User: The target is a DUF1844 domain-containing protein from the Cyanobacteriota/Melainabacteria group.

Target sequence: MRNDSDTNIAVPIAQDRLQGLEQELLAAETKYGLQSGEAGLALMALVEFLQTRPGNEERIKRLNERIDEIYEIYKAACEE

Starting minibinder: MERREAIERLKRQIERLIRLFAEGNVEEAREEIEEQPLELMTDEEVREAFYETMTLIIEDYRGSMSPEQYEELIRVLFELFRRFRERRERRQ

Expert: All structures and outcomes here are computed, so the rankings reflect predictions rather than measured affinities.

User: The first variant is E59A/F78Y. Binder E59 rests against target Y32, and F78 against target G40, M44, I67, I70 and Y71. What happens?

Expert: It scores below the start. A59 loses its contact, while Y78 keeps the same neighbours. The shortened side chain or a hydroxyl in that largely nonpolar pocket could be responsible.

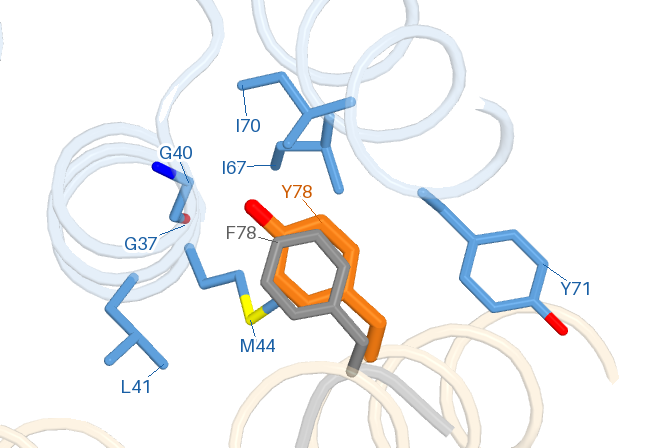
F78Y near target M44, I67 and Y71, with the old side chain gray, the new orange and the target blue. The close-ups each come from a single predicted structure, whose polar contacts are dashed; the discussion ignores those that don't recur across predictions.

User: And T55R/F81Y? T55 hydrogen-bonds to target L41's backbone and touches A42; F81 meets target M44, V47, E48 and I67.

Expert: Predicted affinity is essentially unchanged, so the start stays. R55 forms a salt bridge with target E24, perhaps offsetting losses as Y81 retains only target M44 and I67.

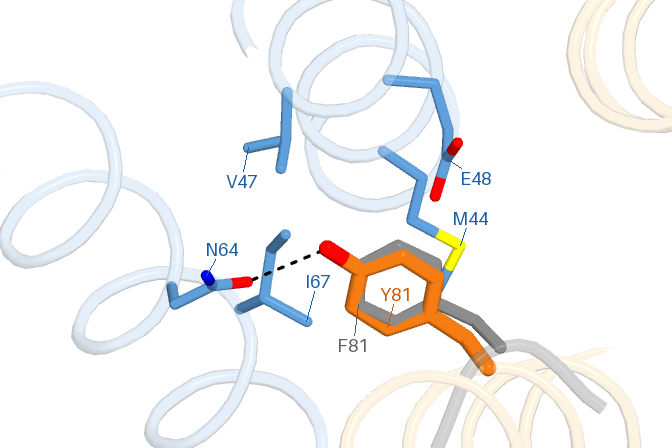
F81Y beside target M44, V47 and I67.

User: What about E52Q/T55Y, which replaces that threonine and E52's salt bridge to target R17?

Expert: The modelled interface improves, making this the current lead. Q52 hydrogen-bonds to target R17 and touches L21, Y55 spreads across target E24, A28 and E38, and binder E59 gains a salt bridge to target K31. Broader packing probably helps, though neither edit is isolated.

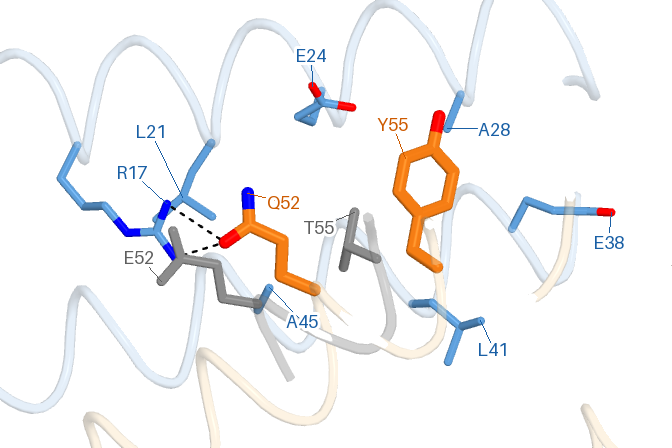
E52Q/T55Y among target R17, L21, E24, A28 and E38.

User: R62H/F78L/F81H changes R62's salt bridge to target E38 and both phenylalanines on target M44. How does it fare?

Expert: Predicted affinity decreases. H62 only grazes target Y32, L78 loses target G37, I67 and I70, and H81 trades target V47 and I67 for a hydrogen bond to E48. Lost charge pairing and thinner nonpolar packing may both count.

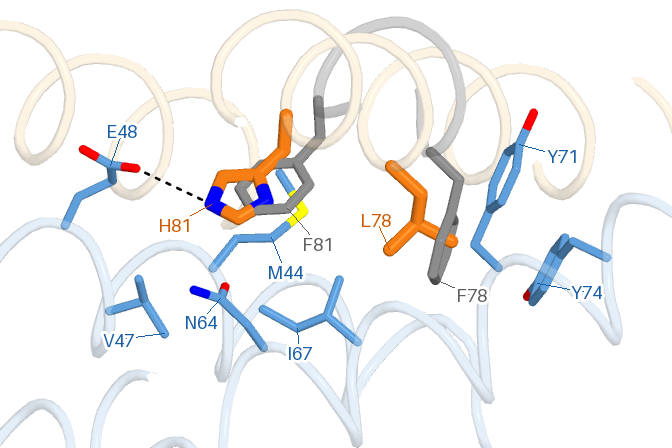
F78L/F81H near target M44, E48 and Y71.

User: And E45H/F81W/R82I? E45 brushes target T52, F81 meets target M44, V47 and I67, and R82 pairs with target D68 beside Y71.

Expert: This scores below the current lead. H45 has no lasting contact, and W81 keeps the same partners. I82 still touches target Y71 but cannot form the salt bridge, a plausible cost.

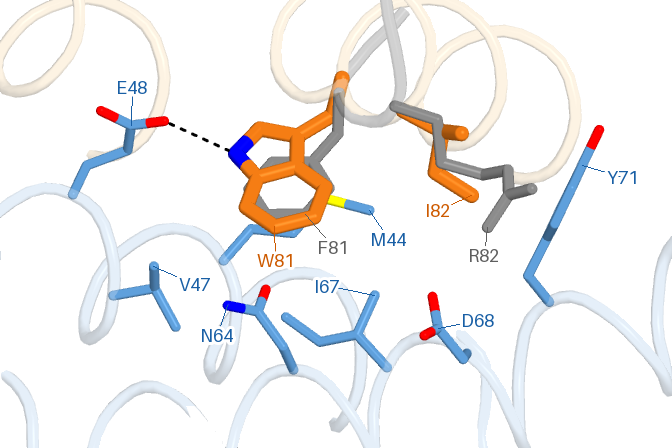
F81W/R82I beside target M44, D68 and Y71.

User: How about A49I/R62H? A49 has no steady partner, while R62 pairs with target E38.

Expert: The modelled interface deteriorates sharply, and the binder shifts. I49 also lacks a partner; H62 touches target Y32 and hydrogen-bonds to E38. Binder Y51 leaves target M44 for R17 and L21. Losing the salt bridge may loosen the pose, but I49 could contribute.

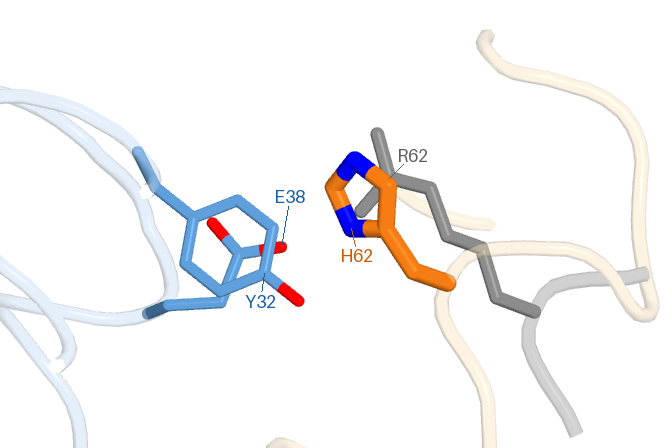
R62H near target Y32 and E38.

User: Next is I58V/E59D. I58 skims target L41; E59 pairs with target K31 and hydrogen-bonds to Y32.

Expert: The pair is expected to reduce affinity. Neither shorter side chain holds a contact, and binder Y55 loses target E24 and A28. Reduced reach is a likely factor.

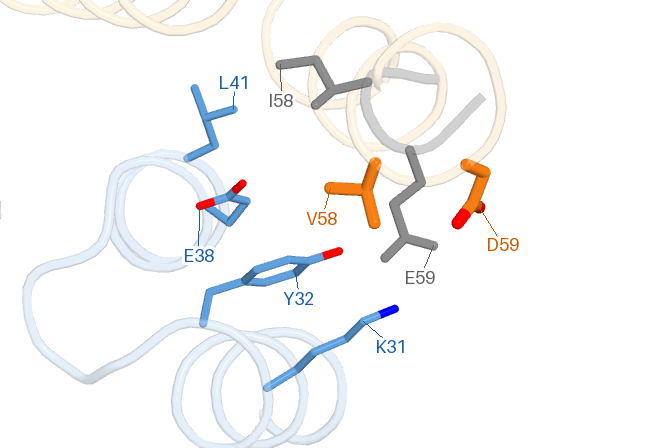
I58V/E59D near target K31, Y32 and L41.

User: What does R47Q/Y51N do? R47 forms a salt bridge with target E48, and Y51 lies on target M44, A45 and E48.

Expert: It scores far below the current lead, with no reliable binding geometry. Removing a charge and a broad ring together probably strips this patch of support.

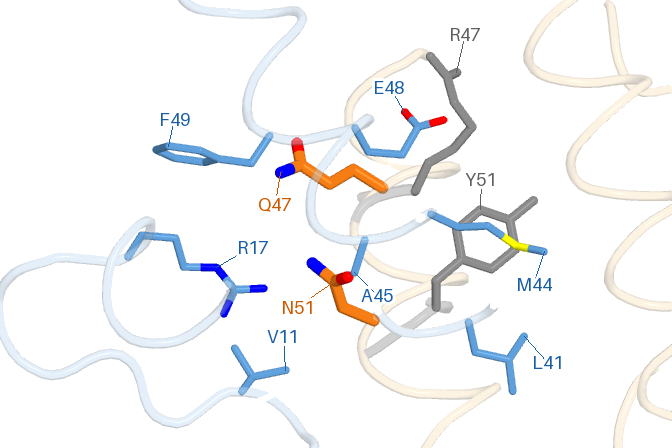
R47Q/Y51N near target M44, A45 and E48.

User: And R47T/R85Y? Besides R47, this replaces R85, which hydrogen-bonds to target N64 and pairs with D68.

Expert: Predicted affinity decreases steeply, and the binder's placement becomes uncertain. Both replacements are neutral, suggesting that these target acids favor positive partners.

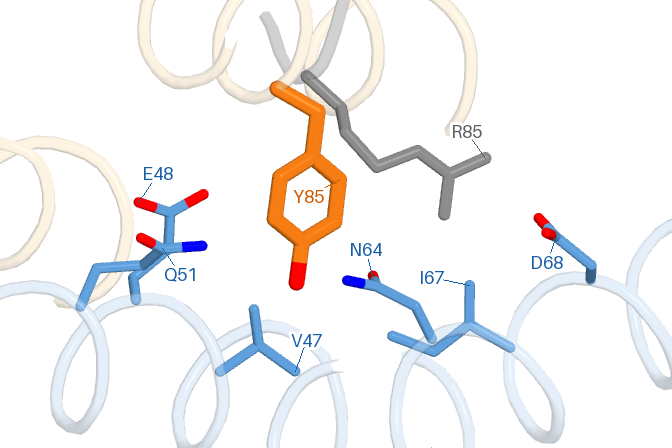
R85Y overlaid on the lead's pose, near target N64 and D68.

User: What about E44K/L56Y/E79Y? The old residues meet target Q51, E24 (faintly) and Y71, respectively.

Expert: The modelled interface deteriorates severely, leaving no dependable pose. A charge reversal and added bulk are both suspects, but the contacts don't explain so large a drop.

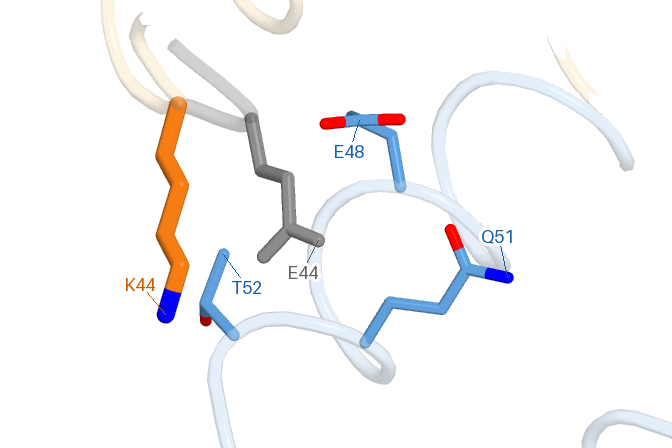
E44K near target Q51 and T52.

User: R62L/R82K alters the arginines paired with target E38 and D68. What follows?

Expert: It is expected to reduce affinity greatly, and no convincing complex emerges. Leucine cannot form a salt bridge, and lysine, though positive, may not reproduce arginine's reach and hydrogen bonding.

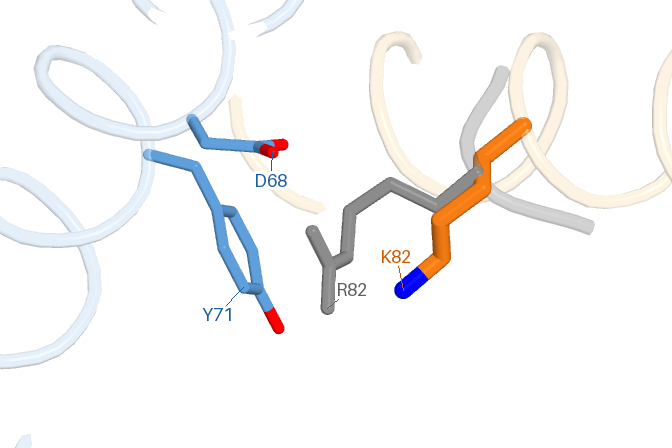
R82K overlaid on the lead's pose, beside target D68 and Y71.

User: And E48I/P67E/I74H? Binder E48 pairs with target R17 and touches target L21, A45, E48 and F49. P67 has no steady partner; I74 meets target G37 and Y74.

Expert: Predicted affinity increases greatly, and this becomes the current lead. I48 sits against target E48 and F49, E67 makes no steady contact, and H74 keeps its predecessor's neighbours. Binder Q52, Y70 and E72 gain target E24, Y74 and C78, respectively. Removing an acid beside target E48 may help, as may replacing a helix proline, but credit cannot be assigned.

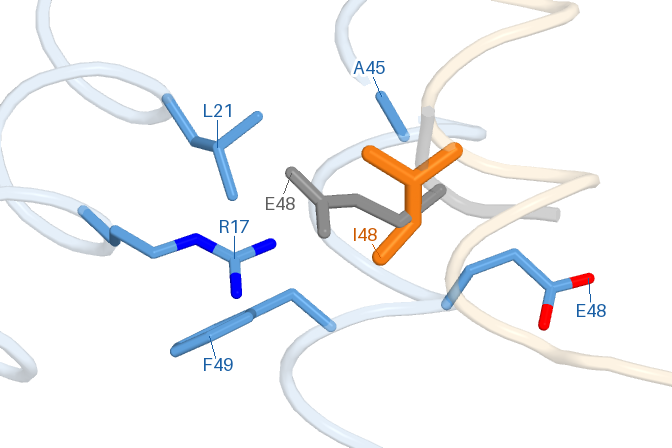
E48I among target R17, E48 and F49.

User: How does E59R/E79A/R85K fare? E59 engages target K31 and Y32, E79 hydrogen-bonds to target Y71, and R85 holds target N64 and D68.

Expert: It scores far below the current lead, without a trustworthy pose. R59 would bring positive charge toward target K31, and A79 cannot make the hydrogen bond; either could contribute, as could K85's shorter reach.

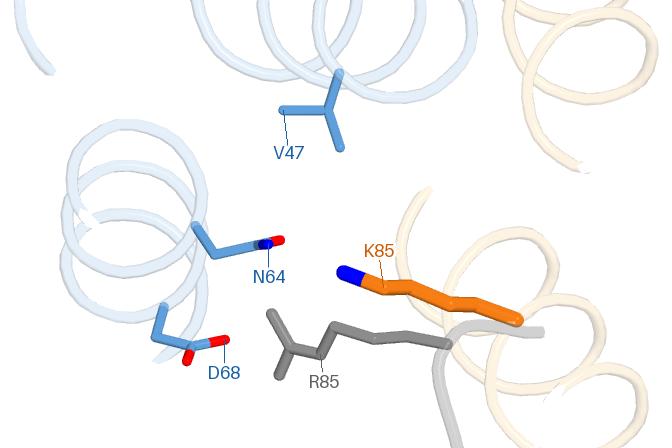
R85K overlaid on the lead's pose, near target N64 and D68.

User: And E59D/E72L/F81H? Alongside E59, this changes E72 on target C78, and F81 on target M44, V47 and I67.

Expert: The modelled interface deteriorates. Here D59 keeps target K31 and Y32, and L72 keeps target C78. H81 loses target V47, so a smaller, more polar ring may suit this nonpolar patch less well.

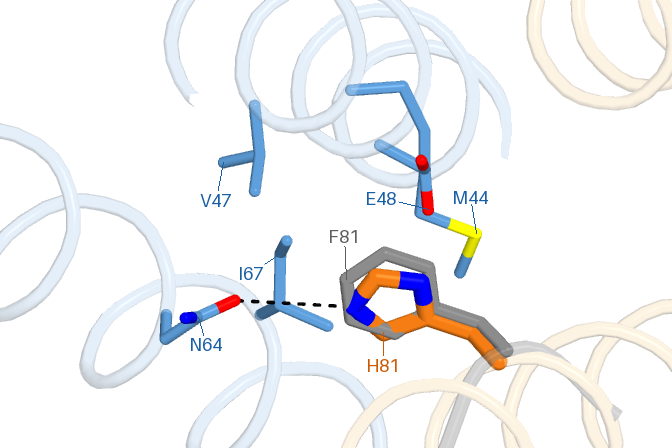
F81H beside target M44, V47 and I67.

User: What about E45D/Y70A? E45 now pairs with target R17; Y70 hydrogen-bonds to target E38 and touches target Y74.

Expert: Predicted affinity decreases sharply, and the docking is unresolved. Alanine offers neither ring nor hydroxyl, while aspartate may fall short of target R17.

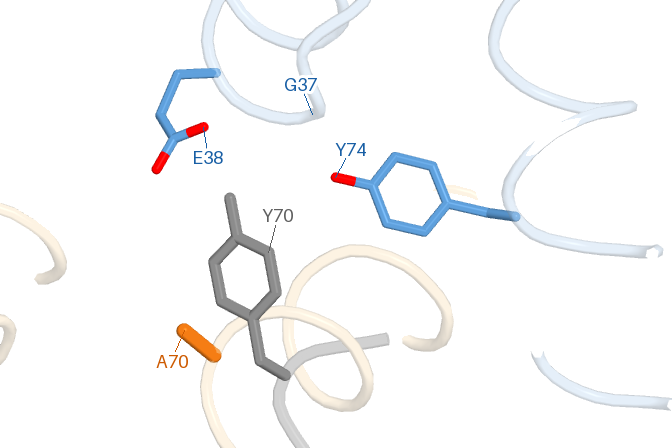
Y70A overlaid on the lead's pose, near target E38 and Y74.

User: Next is E71D/E72Y. E71 rests on target Y74 and A77, and E72 on target C78.

Expert: This scores below the current lead. Y72 keeps target C78, but D71 loses target A77. Shorter reach may matter, though the contacts change little.

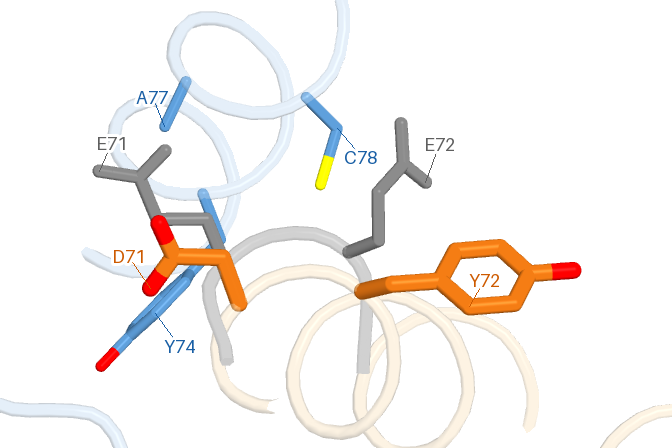
E71D/E72Y near target Y74, A77 and C78.

User: And I48E/Y55A/F78L? I48 meets target E48 and F49, Y55 covers target A28, E38 and L41, and F78 fills the pocket around target M44.

Expert: It scores about level, so the current lead stays. Binder E48 regains target R17, A55 keeps only target L41, and L78 touches target M44, I70, Y71 and Y74. Binder Y51 and H74 also reach target L41, so repacking may compensate. None of the three replaced residues appears indispensable.

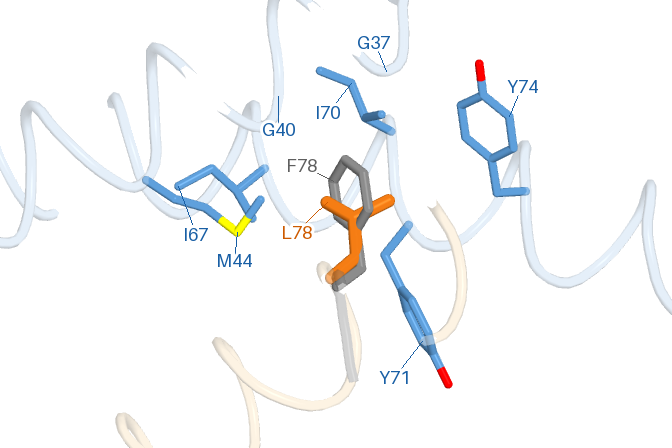
F78L among target M44, I70, Y71 and Y74.

User: What does E59K/L77M/R82Y do? E59 pairs with target K31, L77 touches target L41, and R82 pairs with target D68.

Expert: The combination is expected to reduce affinity substantially. K59 only touches target Y32, M77 keeps target L41, and Y82 hydrogen-bonds to target D68 while resting on Y71. Losing both salt bridges is the likely cost.

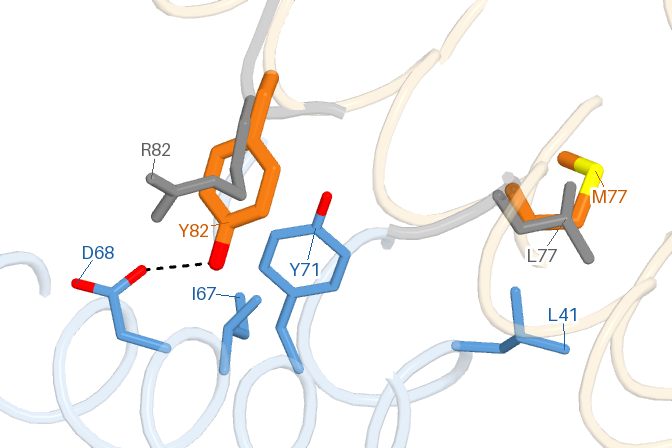
L77M/R82Y near target L41, D68 and Y71.

User: Which design is best overall, and what does this target want?

Expert: The best carries E48I/E52Q/T55Y/P67E/I74H and scores far above the start, with a confidently modelled interface.

Final sequence: MERREAIERLKRQIERLIRLFAEGNVEEAREEIEEQPLELMTDEEVRIAFYQTMYLIIEDYRGSMSEEQYEELHRVLFELFRRFRERRERRQ

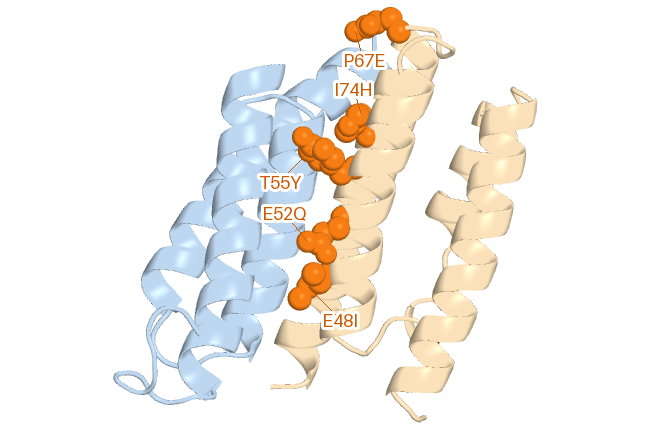
The final complex, with the target pale blue, the binder pale orange and changed side chains as orange spheres.

The predictions favor a nonpolar centre on the binder's third and fourth helices: Y51, L77, F78 and F81 cover target L41, M44, A45, V47 and I67. Leucine can serve at binder position 78 in one combination, and positions 48 and 55 accept varied side chains.

Around that centre, they favor arginines at binder positions 47, 62, 82 and 85, facing target E48, E38 and D68. They also favor binder E59 opposite target K31, and binder Y70 hydrogen-bonding to target E38.

Changes to avoid, by these predictions, are replacing those arginines (even with lysine), positive charge at binder position 59, histidine at 81, and small residues at 51 or 70. Because every variant combines edits, each of these preferences remains an inference.